The target was large ribosomal subunit protein bL21 from Neorickettsia, possibly just one domain of it. The site lay mostly on strands, where hydrophobic side chains mixed with polar and charged ones.

Target sequence: MLAVVEQGSKQYLVRKGQVISVEKISAEPGKEVEISCVKCVLDEEARPHFGVGTVKAKVLAQERGEKLVIFKKRRRKNSRRRNGHRQYVTILRVTDVTL

The binder was an antibody Fv, with its heavy chain (HC) and light chain (LC) each numbered sequentially.

Starting design: VH: EVQLVESGGGLVQPGGSLRLSCAASGYTSKIYEDNWVRQAPGKGLEWVGDIFNVFDFKNYNQNFKDRFTISRDKSKNTAYLQMNSLRAEDTAVYYCARTDFSFDSVPDFDYWGQGTLVTVSS VL: DIQMTQSPSSLSASVGDRVTITCRASESSPNVFSYDLNWFQQKPGKAPKLLIYSTKNLASGVPSRFSGSGSGTDFTLTISSLQPEDFATYYCHQDFSTLSAFGQGTKVEIK

Co-folded model of the target and the binder:
């Protein structure tokens, strides 16, 4: 089975065994969580089931995401300033995709 | 096992358009994505974009998003790459490759065609 | 977008040598759905061939002298004893959310 998950303006295909990074979920590593924002689940016959279905995943880690680099350009000085900002993310392994 | 065959390559002038086809035959999975990957002469592989077979779900490398469109015809088991406003730097061999979602832990890009050459030259 | 950087870009080696190729993903990567990495082999005039999937798993028919390792952003392909048929160009590849990216390639040549 395969699930369509929406995050931001994009949709993603996820399957059992896949490792994904999502916006922070309050759960300890080793805990199983249910992924929200499931748009549909595709069954073995490739039929979409909208508004139903469950994606479960095991929390592998709570991490700080990659550093966001923000460039500020000043025309007169031609200098660049970098503002480092890290978003917290949760690393998950998908354990089950069910209807 | 699925076999992929690209076609539609050839010589085209700058600013022109061309449509490539990727025809699949043999074993056909129920859930898959077809990918377009190109390789300029003497250069590395560059992913162009993909299309899902179940419903309208497409992704593009941003470098091509405004000029290239991916589509499919389910009745012919064929994916298409429409290339518009072609430039000399679009000269490459264009491959199609398939990711099969019918099997858990199945490798991505497991099936490749032999490629079709597009030459953009005056 | 994700960028994959391979090292080295090319190398010369003799049959029997141990060869190591590295691949690094870019630092910007919020909200990704896959960290796993694939390795492809390509010979001139041929389509790429899958060697390694999910970082460490051998594709069907691939000799055990090939191995993969890594996690996060840093990945390695190793050929433990180079054979004449292994002279080719090698690419790392990662699916990143809804985007796919290849490394620039590493050409392995006869010394």
């Amino acid at each position: 089975m395969l699930a369509v998950v929406e995050q931001g303006s994009k949709q993603y295909l996820v399957r059992k065994g896949q490792v994904i990074s999502v916006e922070k979920i309050s759960a300890e590593p080793g805990k199983e969580v249910e992924i929200s924002c499931v748009k549909c689940v595709l069954d073995e016959e490739a039929r979409p089931h909208f508004g139903v279905g469950t994606v479960k995943a095991k929390v592998l880690a709570q991490e700080r995401g990659e550093k966001l680099v923000i460039f500020k350009k000043r025309r007169r000085k031609n200098s660049r300033r970098r503002n480092g900002h890290r978003q917290y993310v949760t690393i998950l392994r998908v354990t089950d995709v069910t209807l | 096992e699925v076999q992929l065959v690209e076609s539609g390559g050839g010589l085209v002038q700058p600013g022109g358009s061309l449509r490539l086809s990727c025809a699949a035959s043999g074993y056909t999975s129920k859930i898959y994505e077809d990918n377009w990957v190109r390789q300029a002469p003497g250069k590395g592989l560059e992913w162009v974009g993909d299309i899902f077979n179940v419903f309208d779900f497409k992704n593009y490398n941003q470098n091509f998003k405004d000029r290239f469109t991916i589509s499919r015809d389910k009745s012919k088991n064929t994916a298409y790459l429409q290339m518009n406003s072609l430039r000399a730097e679009d000269t490459a061999v264009y491959y199609c490759a398939r990711t099969d979602f019918s099997f858990d832990s199945v490798p991505d890009f497991d099936y490749w065609g032999q490629g079709t050459l597009v030459t953009v030259s005056s | 977008d994700i960028q994959m950087t391979q090292s080295p870009s090319s190398l010369s080696a003799s049959v029997g040598d141990r060869v190591t190729i590295t691949c690094r993903a870019s630092e910007s990567s919020p909200n990704v759905f896959s960290y796993d990495l694939n390795w492809f082999q390509q010979k001139p005039g041929k389509a790429p061939k899958l060697l390694i999937y999910s970082t460490k798993n051998l594709a069907s028919g691939v000799p055990s002298r090939f191995s993969g390792s890594g996690s996060g952003t840093d990945f390695t392909l190793t050929i433990s004893s180079l054979q004449p048929e292994d002279f080719a160009t090698y690419y790392c590849h990662q699916d990143f959310s809804t985007l796919s990216a290849f490394g620039q390639g590493t050409k392995v040549e006869i010394k």

Every structure and binding effect here came from computational prediction, not from measurement. Binder residues carry HC or LC, and residues without a prefix belong to the target. Each step modified the parent, the best design up to that point.

## Step 1: LC 97

We begin in CDR-L3 with LC S97N, which was predicted to stabilize the complex. Serine and asparagine both rested against Tyr12, so the contacts did not explain the gain. This variant became the parent.

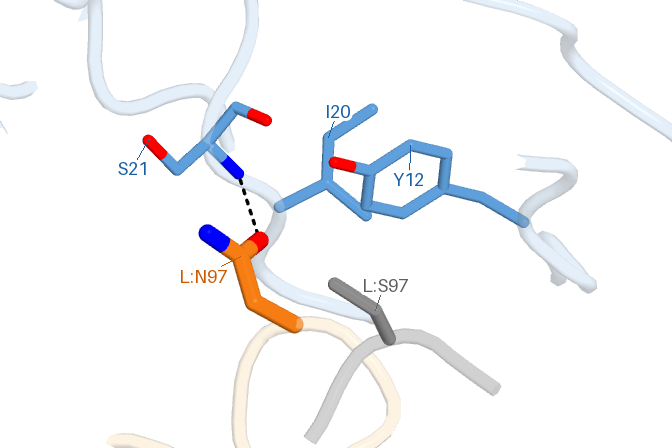
LC S97N near Tyr12, Ile20 and Ser21, with the old side chain gray, the new one orange and target residues blue. Each close-up shows one of several predicted models, with close polar atoms joined by dashes; the discussion ignores those that don't recur across predictions.

## Step 2: LC 96 and 98

For LC F96L with LC T98N, the predicted effect was positive. LC Leu96 reached Ile20 and Ser21, where phenylalanine had made no lasting contact. LC Asn98 kept threonine's contact with Tyr12 and added packing and a hydrogen bond at Leu13, whose backbone offered its amide a partner. Either substitution could have helped, and both were carried forward.

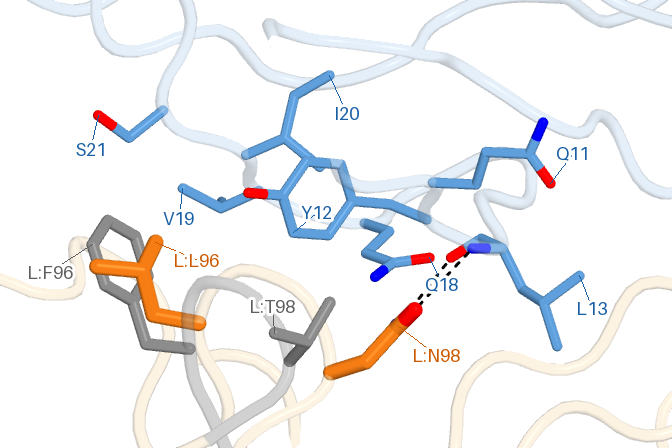
LC F96L and T98N beside Tyr12, Leu13, Ile20 and Ser21.

## Step 3: HC 52

HC F52Y, in CDR-H2, was predicted to destabilize the complex. Phenylalanine had touched Leu2, Leu13 and Leu42; tyrosine lost Leu42, and the pose shifted. The added hydroxyl probably suited this cluster of leucines poorly. The parent stayed.

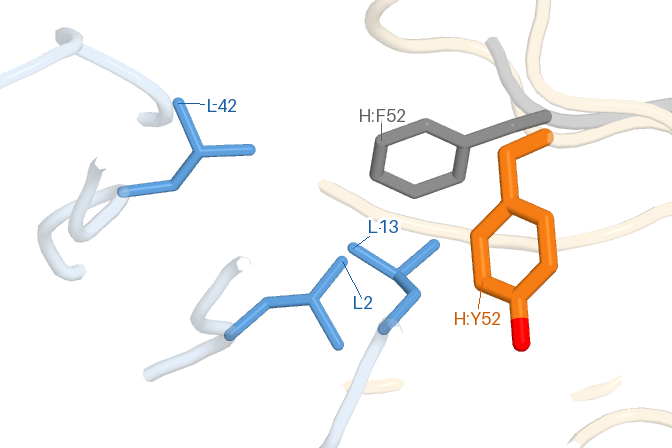
HC F52Y among Leu2, Leu13 and Leu42.

## Step 4: LC 29 and 34

In CDR-L1, LC S29I and S34Y had a negative predicted effect. Neither serine had engaged the target steadily, nor did the isoleucine. LC Tyr34 reached Leu60 and Ile91 and formed a backbone hydrogen bond with Arg93, but the pose moved and LC Tyr35 lost Val19. The losses may have outweighed the gains, and the pair was dropped.

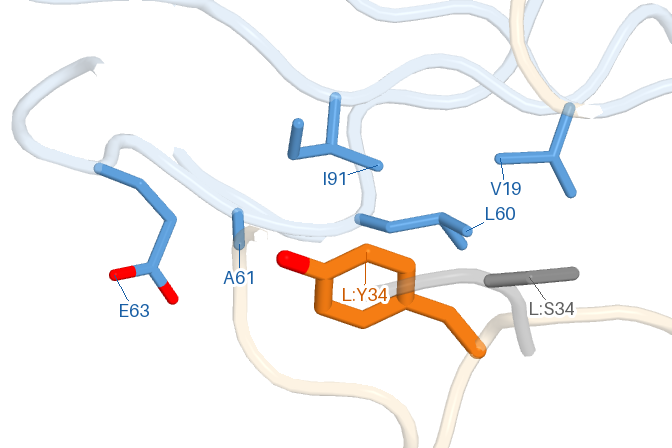
LC S34Y near Leu60 and Ile91, with the old binder laid onto the new pose.

## Step 5: HC 52 and LC 33

Combining HC F52L with LC F33Y left predicted binding essentially unchanged. The smaller HC Leu52 retained only Leu13, while HC Ile31 picked up Leu2, perhaps compensating. LC Tyr33 lost phenylalanine's contact with Glu63. Neither was adopted here.

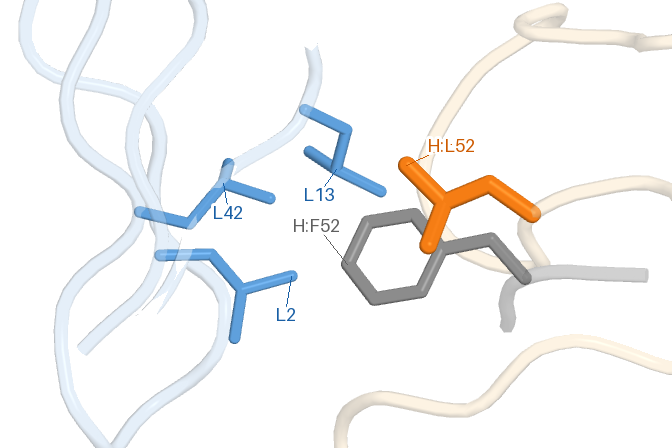
HC F52L with Leu2, Leu13 and Leu42.

## Step 6: HC 56, LC 34 and 35

HC D56G, LC S34D and LC Y35S were predicted to destabilize the complex severely. No reliable pose emerged, and the parent stood. Of the replaced residues, only LC Tyr35 had made steady contacts, covering Val19, Leu60, Ala61 and Ile91. Stripping its ring from that hydrophobic patch was a plausible cause, though not an isolated one.

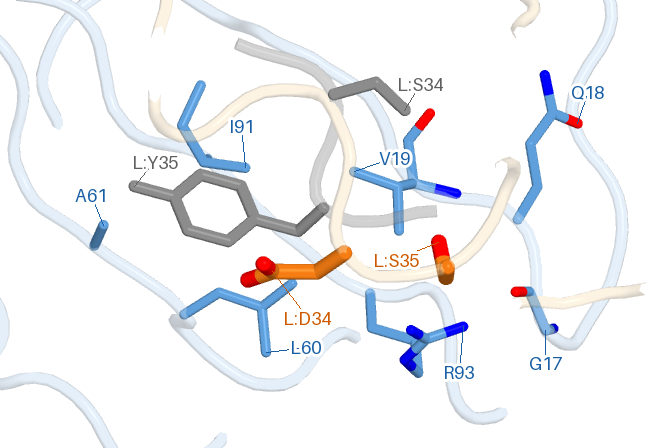
LC S34D and Y35S near Val19, Leu60, Ala61 and Ile91, with the variant laid onto the parent's pose.

## Step 7: LC 33

On its own, LC F33Y was predicted to be neutral. Both rings lay against Glu63, and the hydroxyl found no evident job in this pose. The parent was retained.

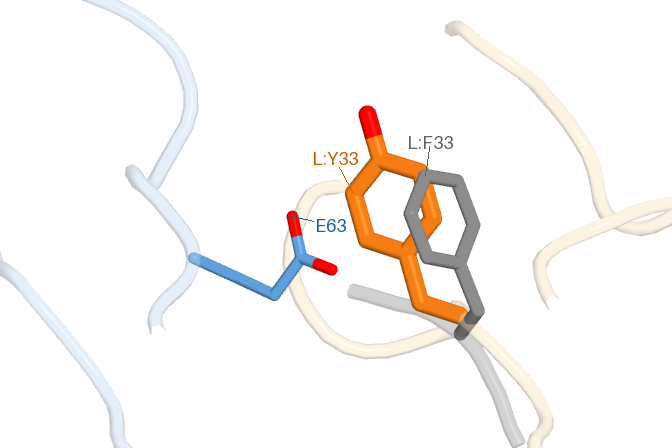
LC F33Y beside Glu63.

## Step 8: HC 57, 106 and 108

HC F57Y, V106I and D108S made little predicted difference. HC Tyr57 kept Leu13, lost Val4 and hydrogen-bonded to the Gln11 backbone. In CDR-H3, HC Ile106 traded a backbone hydrogen bond with Arg15 for broader packing, and HC Ser108 gave up aspartate's salt bridge to Arg15. That bridge was apparently dispensable or compensated. None was kept.

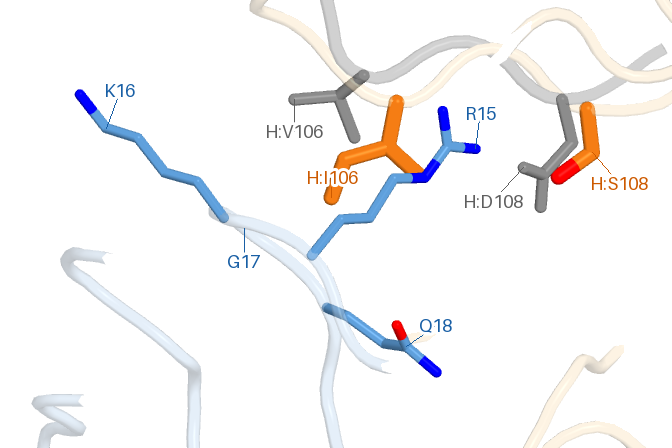
HC V106I and D108S near Arg15, Lys16 and Gly17.

## Step 9: HC 55, LC 30 and 33

The predicted effect of HC F55I, LC P30I and LC F33Y was positive. In a shifted pose, HC Ile55 kept Cys40 and Pro48, exchanging Val4 and Leu42 for Phe50. LC Ile30 reached Val19, Ile20 and Ser21, where proline had held nothing steadily.

LC Tyr33 left Glu63 for Val19, Leu60, Ala61 and Ile91, adding a backbone hydrogen bond with Arg93. Since that substitution had been neutral alone, its new role probably depended on its companions. All three entered the parent.

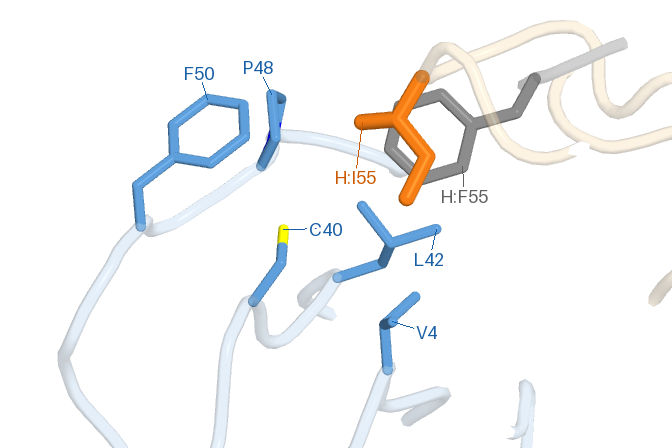
HC F55I with Val4, Cys40, Leu42, Pro48 and Phe50.

## Step 10: HC 31 and 55

HC I31V with HC I55D had a strongly negative predicted effect. The model could not place the variant reliably, and it was discarded. HC Ile31 had touched Leu2 and Ala46, and HC Ile55 had touched Cys40, Pro48 and Phe50. The aspartate was the likelier culprit, because burying a charge among nonpolar groups is costly.

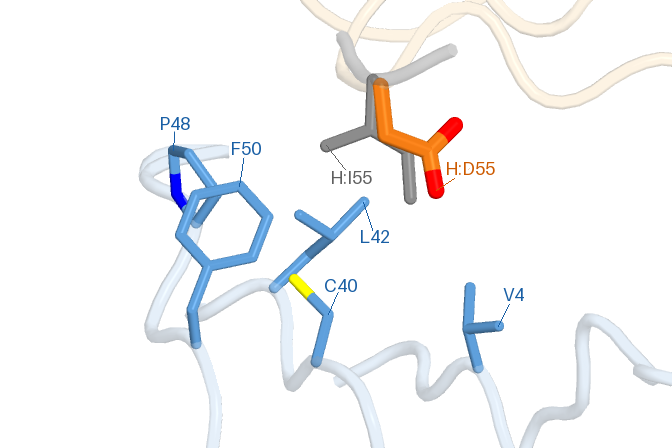
HC I55D near Cys40, Pro48 and Phe50, with the variant laid onto the parent's pose.

## Step 11: HC 30, 31 and 52

Predicted stability hardly moved with HC K30L, I31V and F52V. In CDR-H1, HC Leu30 added Glu45 to lysine's contact with Ala46, and HC Val31 added Leu42. HC Val52 merely grazed Leu13, relinquishing Leu2 and Leu42. The parent stayed, but the tolerance of HC Val31 strengthened the suspicion about aspartate in step 10.

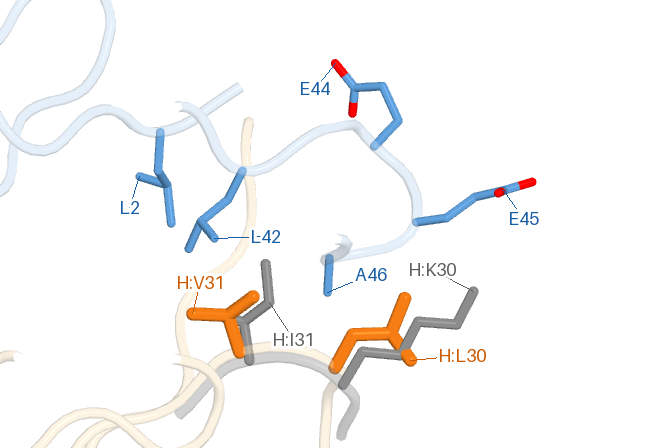
HC K30L and I31V near Leu2, Leu42, Glu45 and Ala46.

## Step 12: HC 52 and LC 29

Together, HC F52L and LC S29I were predicted to stabilize the complex. HC Leu52 again held only Leu13, with HC Ile31 taking over Leu42. LC Ile29 kept serine's contact with Glu63 and extended to Ile91, which it had not reached in step 4. The pose from step 9 may have brought that hydrophobic partner within range. Both substitutions were carried forward, their separate contributions unknown.

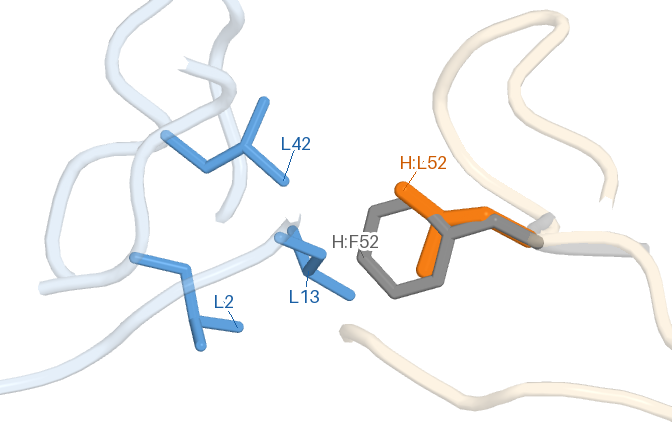
HC F52L facing Leu2, Leu13 and Leu42.

## Step 13: HC 104 and LC 98

For HC D104N and LC N98G, the predicted effect was negative. HC position 104 only brushed Arg15 before and after. LC Gly98, however, lost both the packing and the hydrogen bond at Leu13, the more visible explanation. The pair was set aside.

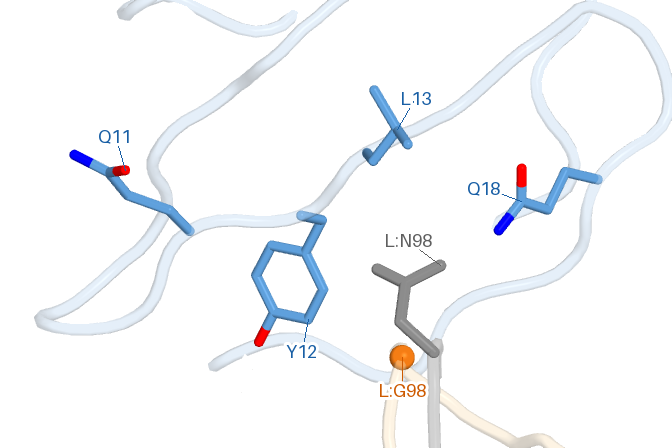
LC N98G near Tyr12 and Leu13.

## Step 14: HC 106 and LC 95

HC V106P plus LC D95E brought no appreciable predicted change. Proline, like valine, scarcely met Arg15, and neither acidic residue engaged the target steadily. Both positions seemed peripheral, and the parent remained.

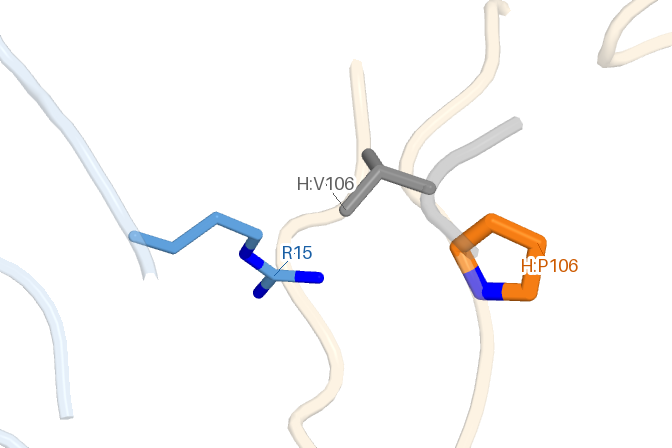
HC V106P beside Arg15.

## Step 15: HC 52 and LC 97

A large destabilization was predicted for HC L52I with LC N97S. HC Ile52 still touched Leu13. In the parent, LC Asn97 packed against Tyr12 and Ser21 and hydrogen-bonded to the Ser21 backbone; serine lost that bond and made only glancing contacts. The pose shifted, and LC Tyr33 lost Ala61, Ile91 and Arg93. With step 1, this suggested that asparagine was an anchor, although the isoleucine may have contributed. Neither was retained.

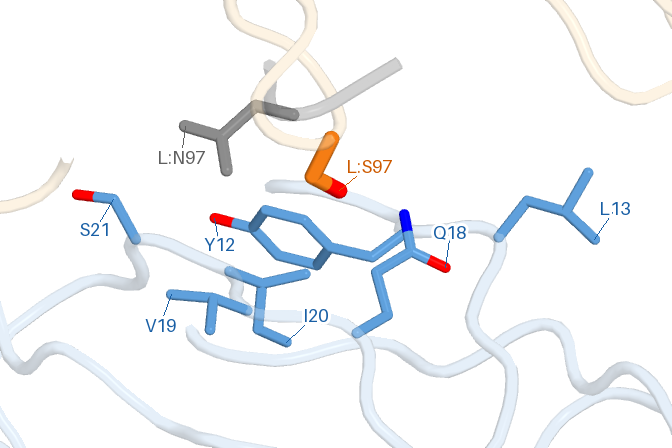
LC N97S near Tyr12, Val19, Ile20 and Ser21.

## Step 16: LC 97

LC N97Y alone had a sharply negative predicted effect. Tyrosine abandoned Tyr12 and Ser21 to pack and hydrogen-bond with Gln18, while LC Asn98 lost its hold on Leu13. The ring was probably too bulky for asparagine's place, so one substitution disrupted both neighbors' contacts. The parent stood.

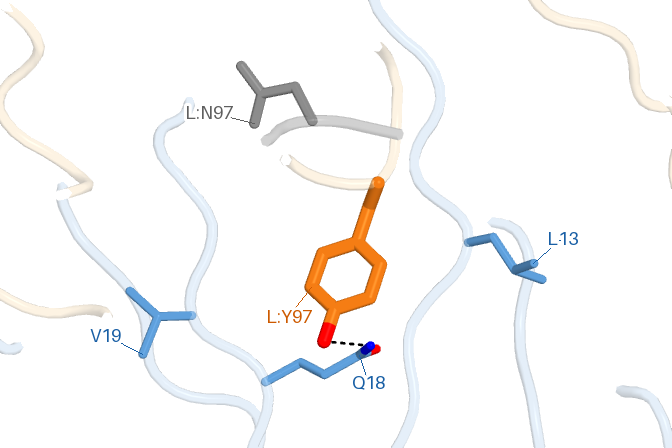
LC N97Y near Leu13, Gln18 and Val19, with the old binder laid onto the new pose.

## Step 17: HC 57 and LC 98

HC F57W and LC N98F were predicted to destabilize the complex greatly. Tryptophan preserved phenylalanine's contacts with Val4, Gln11, Tyr12 and Leu13. LC Phe98 packed against Tyr12 and Leu13, but its ring could not supply asparagine's hydrogen bond. That loss echoed step 13, though tryptophan's bulk could also have mattered. Both were dropped.

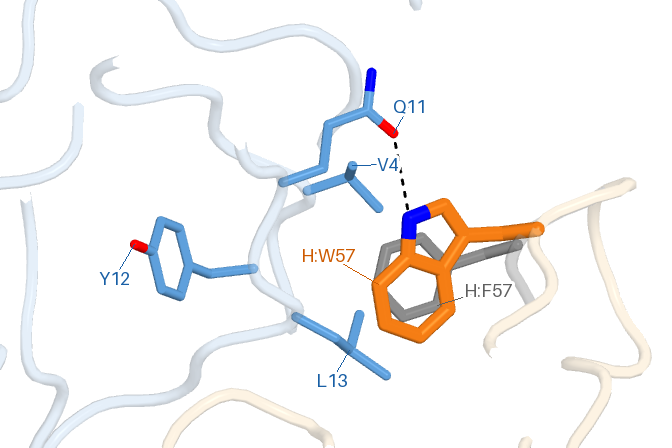
HC F57W with Val4, Gln11, Tyr12 and Leu13.

## Step 18: HC 101 and 106, LC 95

With HC F101Y, HC V106P and LC D95E, the predicted effect was negligible. HC Tyr101 covered Leu2 and Leu13 as phenylalanine had, apparently tolerating the hydroxyl. HC Pro106 lost valine's faint contact with Arg15, and LC position 95 stayed unengaged. The parent was unchanged.

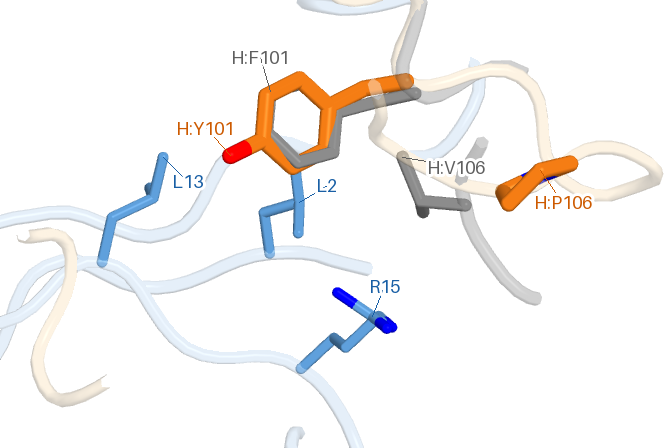
HC F101Y and V106P near Leu2, Leu13 and Arg15.

The best design overall came from step 12 and was predicted to bind far better than the start. It carried HC F52L and F55I, with LC S29I, P30I, F33Y, F96L, S97N and T98N.

Final design: VH: EVQLVESGGGLVQPGGSLRLSCAASGYTSKIYEDNWVRQAPGKGLEWVGDILNVIDFKNYNQNFKDRFTISRDKSKNTAYLQMNSLRAEDTAVYYCARTDFSFDSVPDFDYWGQGTLVTVSS VL: DIQMTQSPSSLSASVGDRVTITCRASESIINVYSYDLNWFQQKPGKAPKLLIYSTKNLASGVPSRFSGSGSGTDFTLTISSLQPEDFATYYCHQDLNNLSAFGQGTKVEIK

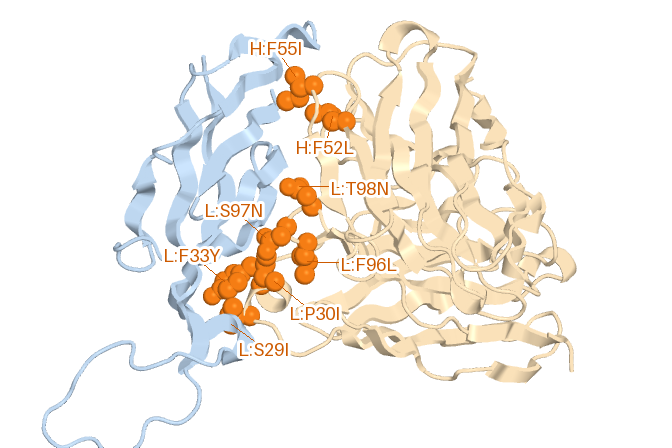
The final complex, with the target pale blue, the binder pale orange and side chains differing from the start as orange spheres.

So what did this target want? The predictions favored asparagines at LC 97 and 98, hydrogen-bonding to the backbone of Ser21 and Leu13. Around them, they favored hydrophobic coverage: LC Tyr33 over Val19, Leu60, Ala61 and Ile91; LC Ile29 against Ile91; HC Ile55 against Cys40, Pro48 and Phe50; and a small aliphatic residue at HC 31 against Leu2, Leu42 and Ala46. Aromatic rings at HC 57 and 101 flanked Leu13, with leucine sufficient at HC 52.

The predictions argued against shrinking either asparagine or replacing it with a ring, and against tyrosine at HC 52. From combined substitutions alone, they also cautioned against a charge at HC 55 and against removing the ring at LC 35.